# Side-chain choices for a nanobody against the RasGRF2 PH domain

The target is the pleckstrin homology (PH) domain of rat Ras-specific guanine nucleotide-releasing factor 2.

Target sequence: EGTKRGFLSKKAAEASRWHEKWFALYQNVLFYFEGEQSGRPAGMYLLEGCSCERTPAPPRTNAGPAGARDALDKQYYFTVLFGHEGQKPLELRCEEEQAGKEWMEAIHQASY

The binder is a nanobody (VHH) of 119 residues, with three variable loops, CDR1, CDR2 and CDR3.

Starting sequence: ELQLVESGGGLVQAGGSLTVSCAASGFTLRSNNVGWSRQAPGKERELVAAIYFLGLIFYADTVKGRFTISRDNAKNTLYLQMNSLKPEDTAMYYCAKAPSFLSVDWAYWGQGTQVTVSG

Predicted structure:
């Protein structure tokens, strides 16, 4: 409520697959939902003490359609690292550089 | 020692109202994810409404606008006010708590209170 919201793709824990989720940053908690209309959170992260860094696009391969790989290379990738023991990093991407920068800044502000 | 005890169920005519309560002990409602699920005969249990920590509230589409979840932190009691009741709202209603404040899964359940809507 009155916080940053939007779609980001989240990397699945078990595979190199990415799934689009609806994220909502509320105070120092980042909620995510299966879709914008879901209403029920699919998960949440406590951001206190986290760090957030730009990460490179995954390496190119000769496999798969060339156009699809080129589009993924142009996306903005970033990773949230948590201070909590045992918490895996949250790997994210979005289609626009400016949106990604705004998300990283918002997450940085919520880390305090 | 962690307990969830539902009450307030009963028989009500279609279009009527009913409030069910869940008295919690062994933990504080304020700092936890808590909610109401229901199970009708022959159907799977479904989440009806929840309050997540920091105050995010969820309602299932089938009850949105008719049901209101609330909590009284002084009494450590969770409520579900049900208005404009329909026969399809007939179910056993269960209070539930997630195992931690960051979990979206439900782990602790009460025994339930029956709500029956006639008409």
């Amino acid at each position: 409520e009155g916080t940053k919201r939007g779609f980001l793709s989240k990397k699945a824990a078990e595979a190199s697959r990415w799934h689009e989720k609806w994220f909502a940053l509320y105070q120092n908690v980042l909620f995510y939902f299966e879709g914008e209309q879901s209403g029920r959170p699919a998960g949440m992260y406590l951001l206190e003490g986290c760090s957030c860094e730009r990460t490179p696009a995954p390496p190119r391969t000769n496999a798969g359609p060339a156009g699809a790989r080129d589009a993924l290379d142009k996306q903005y990738y970033f990773t949230v690292l948590f201070g909590h023991e045992g918490q895996k990093p949250l790997e994210l991407r979005c289609e626009e550089e400016q949106a990604g920068k705004e998300w990283m800044e918002a997450i940085h502000q919520a880390s305090y | 020692e962690l307990q969830l005890v539902e009450s307030g169920g009963g028989l009500v005519q279609a279009g009527g109202s009913l409030t069910v309560s869940c008295a919690a002990s062994g933990f504080t409602l304020r700092s936890n994810n808590v909610g109401w699920s229901r199970q009708a005969p022959g159907k799977e249990r479904e989440l009806v409404a929840a309050i997540y920590f920091l105050g995010l509230i969820f309602y299932a589409d089938t009850v949105k606008g008719r049901f209101t979840i609330s909590r009284d932190n002084a009494k450590n009691t969770l409520y579900l006010q049900m208005n404009s009741l329909k026969p399809e709202d007939t179910a056993m209603y269960y209070c539930a708590k997630a195992p931690s404040f960051l979990s979206v899964d439900w782990a602790y359940w009460g025994q339930g209170t029956q709500v029956t809507v006639s008409g």

The site on the target comprises strand residues Tyr26, Val29, Phe31, Phe33, Ala42, Gly43, Met44 and Leu46, together with loop residues Gln27, Gly39, Arg40, Pro41 and Gln87. Numbering runs sequentially along each chain and follows no antibody scheme.

All structures and binding changes here are computational predictions, not experimental observations. Each mutant makes one replacement in the current lead, the best design so far, and is compared with it. The starting design is the first lead.

## Mutant 1

Problem: What follows from changing the binder's phenylalanine 58 to proline, in CDR2?

Solution: The replacement is predicted to impair binding and is dropped. Proline removes an aromatic ring and restricts the backbone, either of which could matter. Neither this mutant nor the starting design can be placed reliably on the target, so contacts cannot settle the cause.

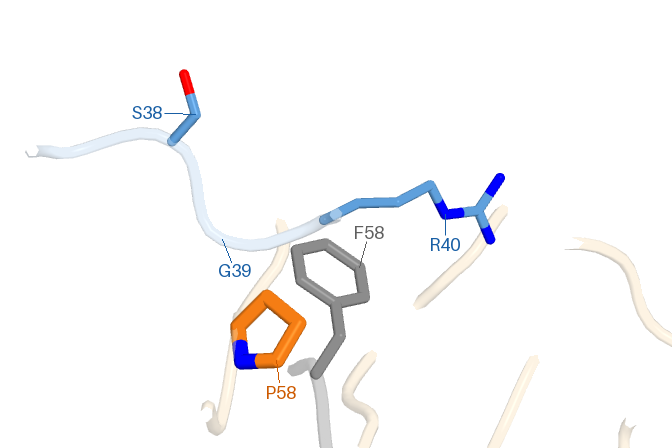
Phenylalanine 58 to proline, with the old side chain gray, the new one orange, and target Ser38, Gly39 and Arg40 blue. These views use one predicted model apiece and draw its polar contacts as dashes; only those that persist from model to model count as bonds in the text.

## Mutant 2

Problem: How does tyrosine 52 to methionine, also in CDR2, fare?

Solution: It is disfavored by the calculation, so Tyr52 stays. A flexible, sulfur-containing chain may be a poor substitute for a flat ring with a hydroxyl, though no dependable structure supports that inference.

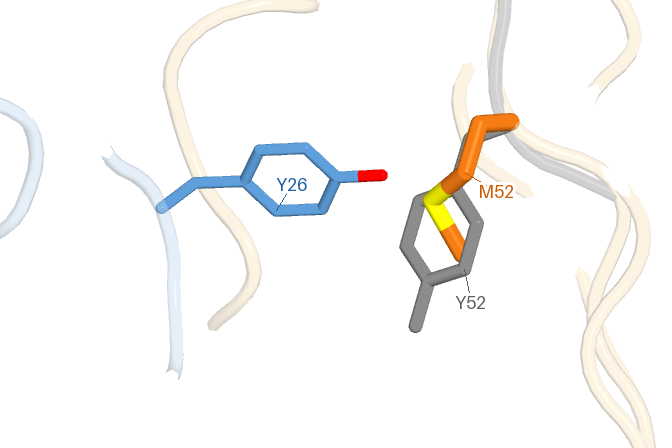
Tyrosine 52 to methionine near target Tyr26, with the old binder overlaid on the new pose.

## Mutant 3

Problem: Leucine 56 to glutamate puts a negative charge in CDR2. What is the effect?

Solution: The mutant is a poorer predicted binder and is set aside. Its position on the target is uncertain, but the loss of leucine's shape and nonpolar surface is one plausible cost.

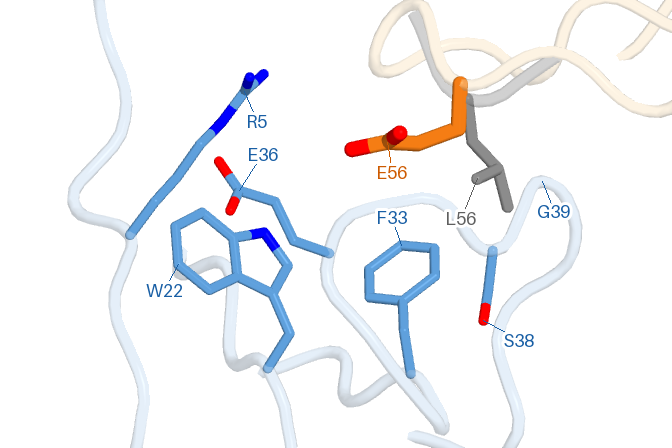
Leucine 56 to glutamate among target Arg5, Trp22, Phe33 and Glu36, with the old binder overlaid on the new pose.

## Mutant 4

Problem: What does tyrosine 52 to asparagine do in CDR2?

Solution: It is predicted to be harmful, and the current lead stands. Asparagine can still form hydrogen bonds, which suggests that polarity alone cannot replace tyrosine. The modelled complex is too uncertain to say more.

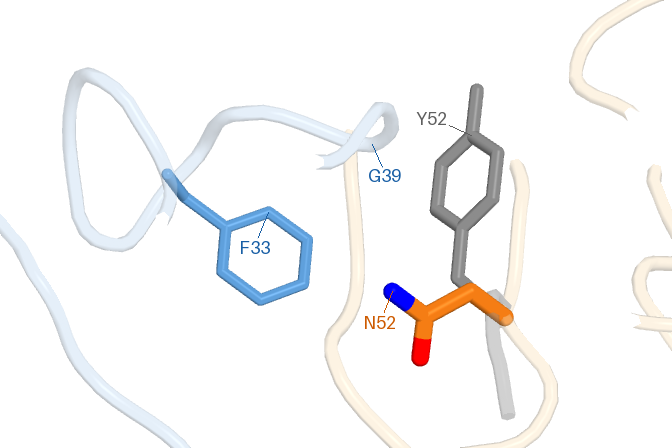
Tyrosine 52 to asparagine near target Phe33 and Gly39, with the old binder superimposed on the new pose.

## Mutant 5

Problem: Tyrosine 52 to tryptophan enlarges the aromatic side chain. How does this compare?

Solution: The replacement is predicted to destabilize the complex and is not kept. Aromatic character apparently does not suffice either. Ring size or the hydroxyl may matter, but there are no trustworthy contacts to check.

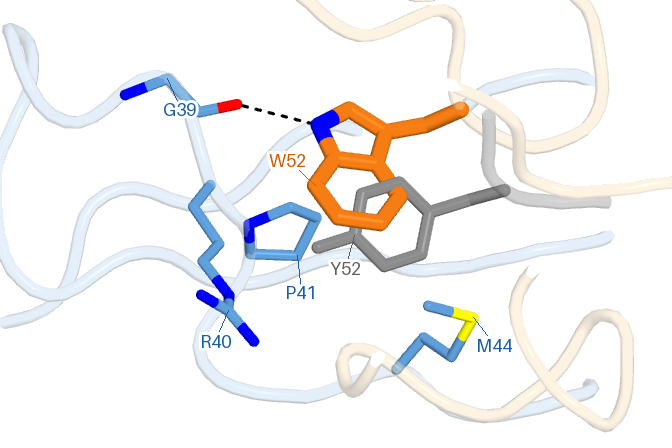
Tyrosine 52 to tryptophan, with target Gly39, Arg40, Pro41 and Met44.

## Mutant 6

Problem: In CDR3, what comes of leucine 102 to phenylalanine?

Solution: It is predicted to be harmless but brings no clear gain, so Leu102 remains. The position seems to accept either hydrophobic side chain, although neither version docks convincingly.

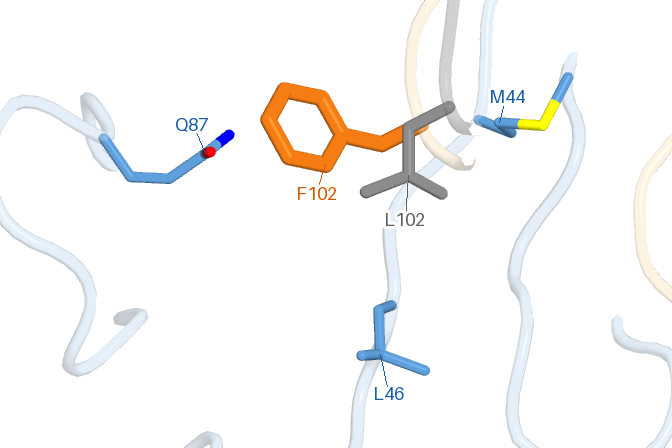
Leucine 102 to phenylalanine, with target Met44, Leu46 and Gln87.

## Mutant 7

Problem: Leucine 56 to valine shortens a CDR2 side chain. What is the result?

Solution: The calculation disfavors it, and Leu56 is retained. Valine is nonpolar too, so reach or shape may count here. The binder's placement remains unresolved.

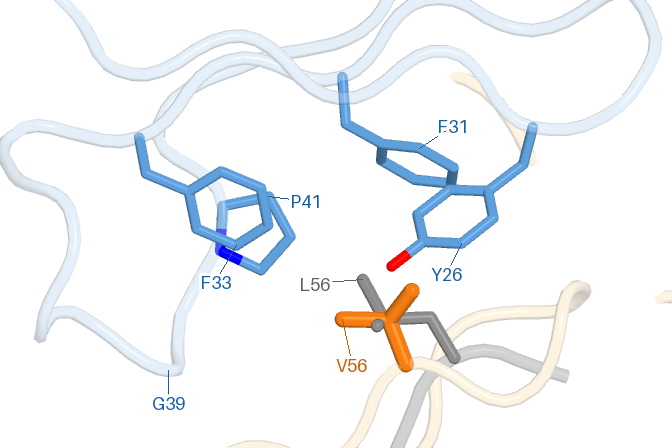
Leucine 56 to valine, with target Tyr26, Phe31, Phe33 and Pro41.

## Mutant 8

Problem: How does the binder respond to phenylalanine 58 to methionine in CDR2?

Solution: It becomes a poorer predicted binder, so Phe58 stays. Methionine lacks proline's backbone restriction, yet both lose ground. That points tentatively to the missing ring, without reliable contacts to confirm it.

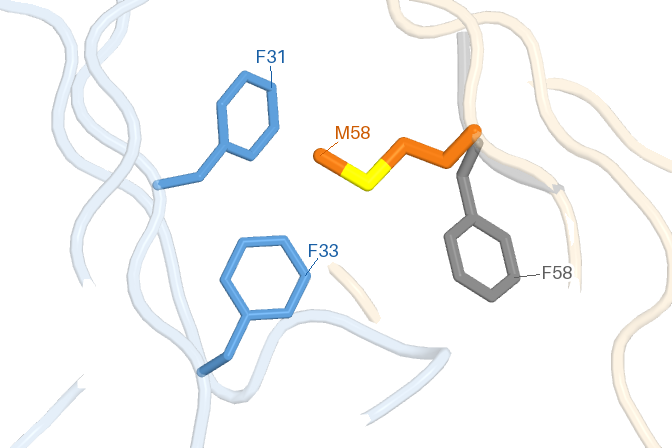
Phenylalanine 58 to methionine near target Phe31 and Phe33, with the old binder overlaid on the new pose.

## Mutant 9

Problem: Tyrosine 52 to threonine offers a hydroxyl on a smaller CDR2 side chain. What happens?

Solution: This is predicted to impair binding and is discarded. The geometry is again uncertain, but the results for methionine, asparagine, tryptophan and threonine together suggest a preference for tyrosine's particular size and shape.

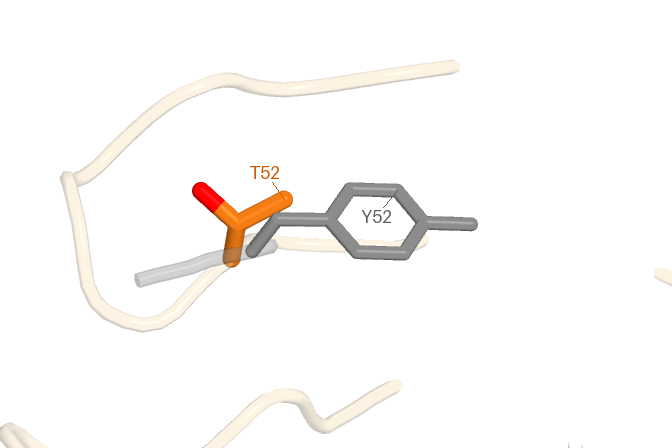
Tyrosine 52 to threonine, with the old binder overlaid on the new pose and no target residue near enough to draw.

## Mutant 10

Problem: What is the effect of valine 104 to lysine in CDR3?

Solution: The replacement is predicted to be harmful, leaving the current lead unchanged. A long, charged chain may be harder to bury than compact valine, though the model gives no firm view of its surroundings.

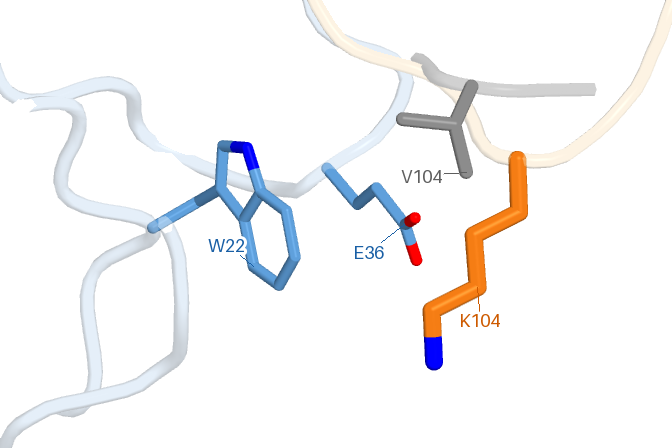
Valine 104 to lysine near target Trp22 and Glu36, with the old binder superimposed on the new pose.

## Mutant 11

Problem: Leucine 56 to phenylalanine adds a ring to CDR2. How does it fare?

Solution: It is disfavored by the calculation and dropped. Charged, smaller and larger side chains all trail leucine, which suggests a shape requirement, even without a well-defined complex.

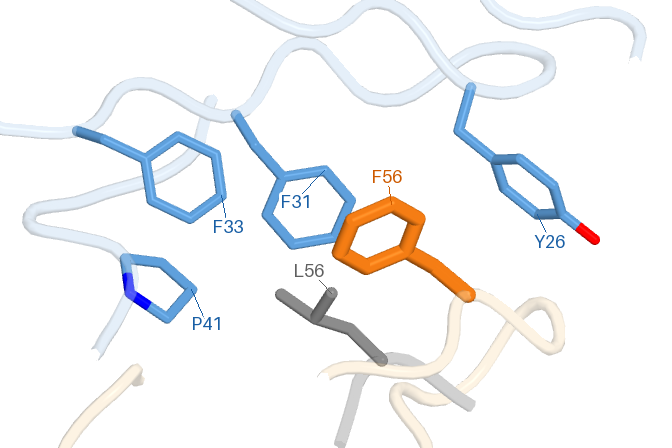
Leucine 56 to phenylalanine, with target Tyr26, Phe31, Phe33 and Pro41.

## Mutant 12

Problem: What does phenylalanine 101 to isoleucine do in CDR3?

Solution: It is predicted to destabilize the complex, so Phe101 is kept. A broad ring may offer packing that a branched chain cannot, but the contacts are too uncertain to explain the result.

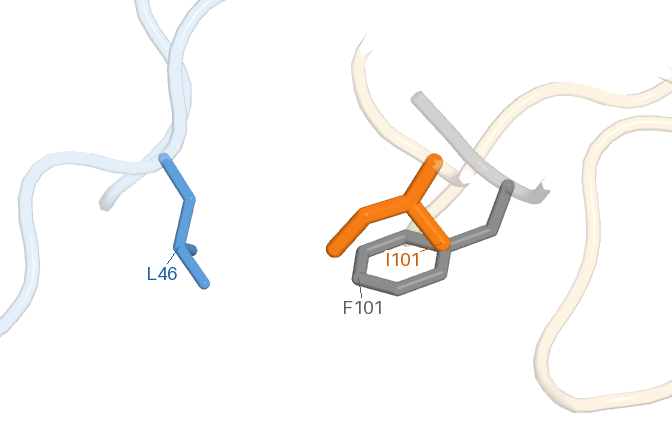
Phenylalanine 101 to isoleucine, with target Leu46.

## Mutant 13

Problem: What follows from phenylalanine 53 to leucine in CDR2?

Solution: The replacement is predicted to improve binding, and this mutant becomes the current lead. The binder now has a credible placement, with its Leu53 resting against target Val29 and Met44. Both are nonpolar strand residues, suitable partners for an aliphatic side chain. Leucine may fit them better than a rigid ring does, although Phe53 has no dependable contacts for comparison.

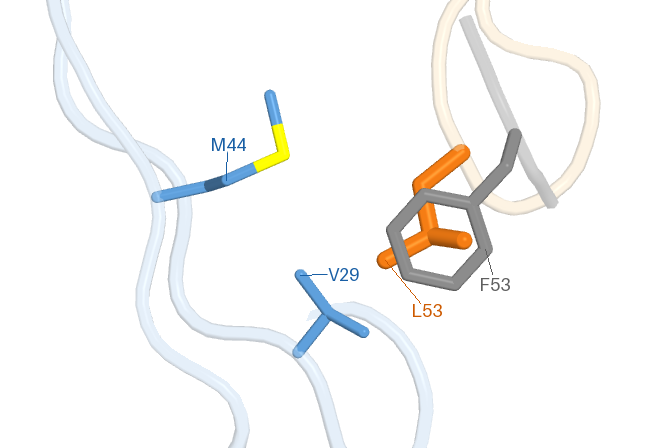
Phenylalanine 53 to leucine, with target Val29 and Met44.

## Mutant 14

Problem: With Leu53 carried forward, how does asparagine 33 to histidine in CDR1 compare?

Solution: It is a far poorer predicted binder and is rejected. In the current lead, Asn33 only grazes target Met44, and with histidine the binder loses its reliable placement. The larger ring may not fit, though so light a contact does not explain so large a loss.

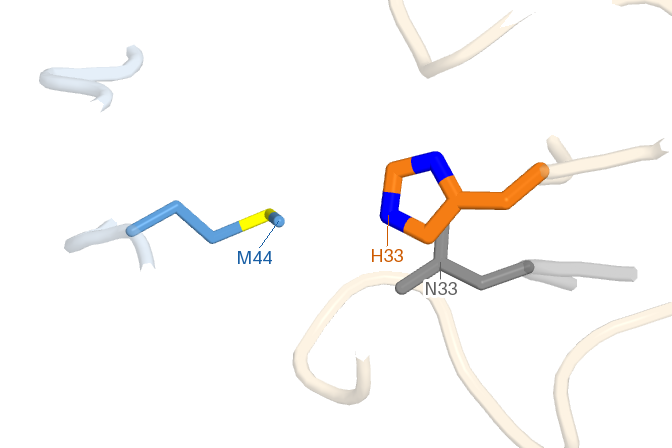
Asparagine 33 to histidine, with target Met44.

## Mutant 15

Problem: Leucine 56 to isoleucine moves a branch in a CDR2 side chain. What is the result?

Solution: The calculation disfavors it, and the current lead stands. Leu56 lies against target Phe31, Phe33 and Pro41. Ile56 keeps Phe31 and picks up Tyr26, but gives up Phe33 and Pro41. Since the two side chains are isomers, the likely issue is how their shapes match this cluster of rings.

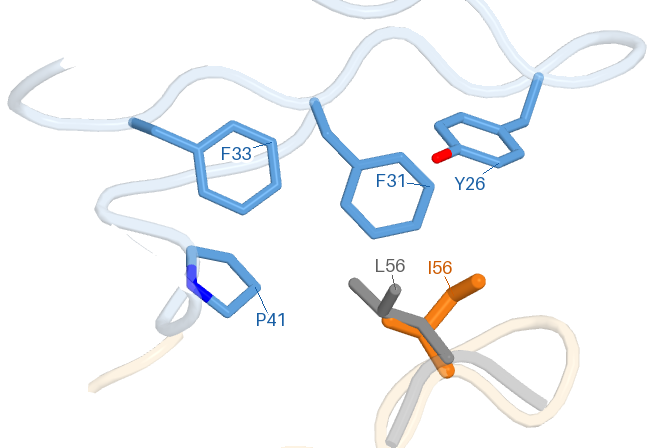
Leucine 56 to isoleucine, with target Tyr26, Phe31, Phe33 and Pro41.

## Mutant 16

Problem: What does leucine 56 to valine do now that CDR2 carries Leu53?

Solution: It is predicted to impair binding severely, so Leu56 stays. Where leucine meets target Phe31, Phe33 and Pro41, valine leaves no convincing complex. It branches near the backbone, like isoleucine, and is a carbon smaller, so it probably cannot span this patch. The direction agrees with mutant 7.

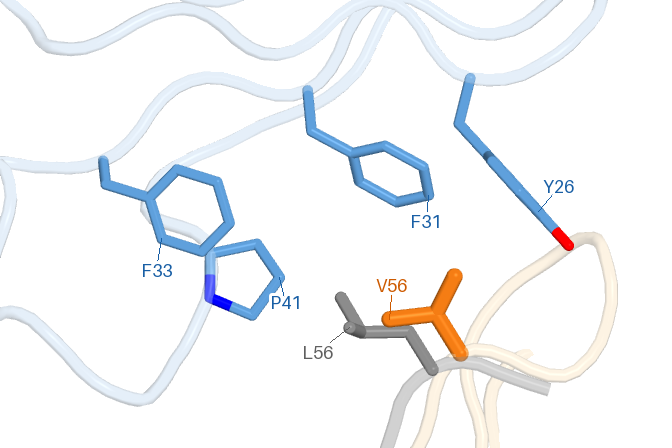
Leucine 56 to valine, with target Tyr26, Phe31, Phe33 and Pro41.

## Mutant 17

Problem: Leucine 54 to glycine removes a CDR2 side chain. What is the effect?

Solution: The replacement is strongly favored by the calculation and joins Leu53 in the current lead. Leu54 presses against target Tyr26, Gln27 and Val29, whereas Gly54 merely brushes them.

Packing also shifts elsewhere. Binder Asn33 now settles against target Met44, binder Tyr52 against Phe31, and binder Leu56 against Tyr26. In exchange, Tyr52 loses its packing with target Met44, and Leu53 eases away from Val29. One reading is that the bulk of Leu54 holds its neighbors out of a better fit. Glycine's backbone freedom may also help the loop adjust.

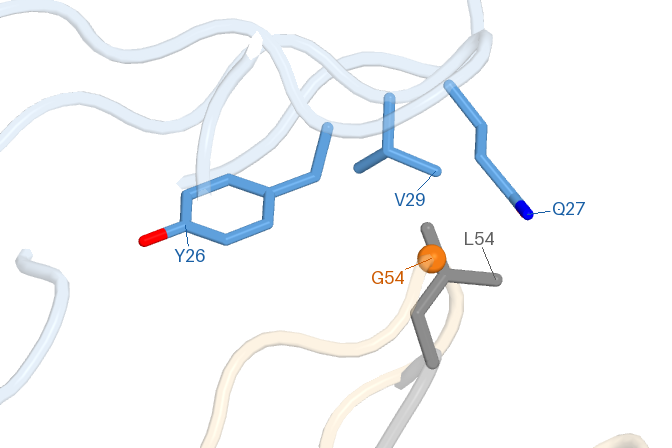
Leucine 54 to glycine, with target Tyr26, Gln27 and Val29.

## Mutant 18

Problem: Next to Gly54 in CDR2, how does leucine 53 to aspartate fare?

Solution: It is predicted to destabilize the complex greatly and is dropped. Leu53 makes only light contact with target Val29, Phe31 and Met44, yet the Asp53 mutant cannot be placed with confidence. A carboxylate here would probably shed water without finding a compensating partner among these nonpolar residues.

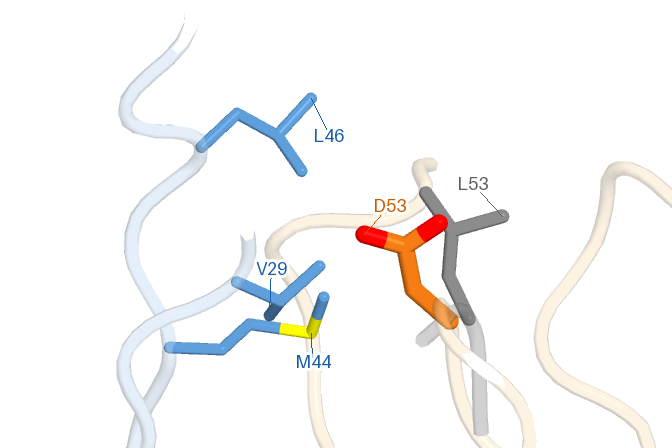
Leucine 53 to aspartate near target Val29, Met44 and Leu46, with the mutant overlaid on the earlier design's pose.

## Mutant 19

Problem: With Leu53 and Gly54 in place, what comes of leucine 102 to phenylalanine in CDR3?

Solution: Predicted binding is essentially unchanged, and the current lead keeps Leu102. Leucine skims target Met44, Leu46 and Gln87, while phenylalanine sits against Gly86 and Gln87. Closer packing at this spot brings no clear advantage, and the tolerance matches mutant 6.

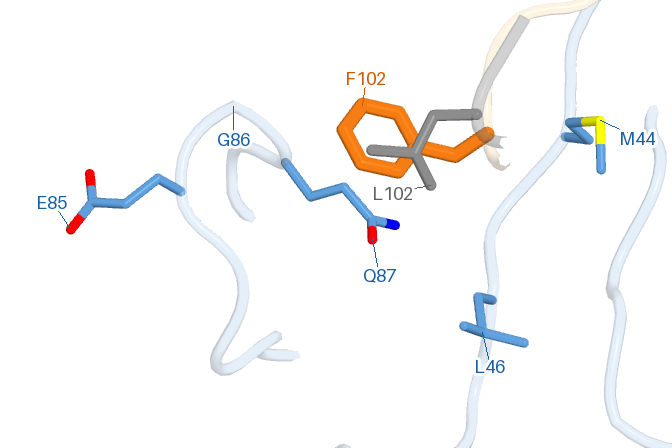
Leucine 102 to phenylalanine, with target Met44, Leu46, Glu85, Gly86 and Gln87.

## The resulting design and what the target wants

The best design overall is mutant 17, which carries phenylalanine 53 to leucine and leucine 54 to glycine. It is a far better predicted binder than the starting design, and its interface is modelled with moderate confidence.

Final sequence: ELQLVESGGGLVQAGGSLTVSCAASGFTLRSNNVGWSRQAPGKERELVAAIYLGGLIFYADTVKGRFTISRDNAKNTLYLQMNSLKPEDTAMYYCAKAPSFLSVDWAYWGQGTQVTVSG

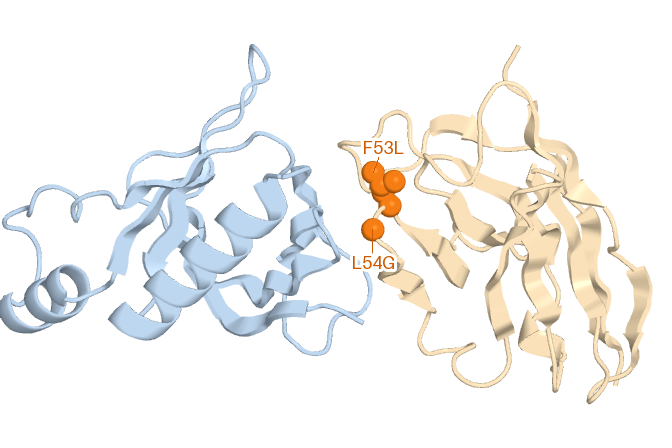
The whole final complex, with the target pale blue, the binder pale orange, and side chains that differ from the start as orange spheres.

The predictions favor a largely nonpolar, closely fitted binding surface. In CDR2, Leu56 lies against target Tyr26, Phe31, Phe33 and Pro41, Tyr52 against Phe31 and Pro41, and Phe58 against Gly39 and Arg40. In CDR3, Phe101 meets target Leu46, and compact Val104 covers the stretch from Pro41 to Met44. Asn33 of CDR1 rests on target Met44, and framework Leu47, which no mutant varies, on Arg40.

At binder position 56, the calculation prefers leucine to every alternative tried. It also favors tyrosine at 52, phenylalanine at 58 and 101, and valine at 104, though those comparisons rest on uncertain complexes. Around these residues it favors modest bulk: asparagine at 33, leucine at 53 and glycine at 54. Position 102 accepts either leucine or phenylalanine.

The predictions argue against negative charge at binder positions 53 and 56, lysine at 104, branching near the backbone at 56, and loss of the rings at 52, 58 or 101. They also caution against keeping a side chain merely because it touches the target, since at position 54 predicted binding is much better without one.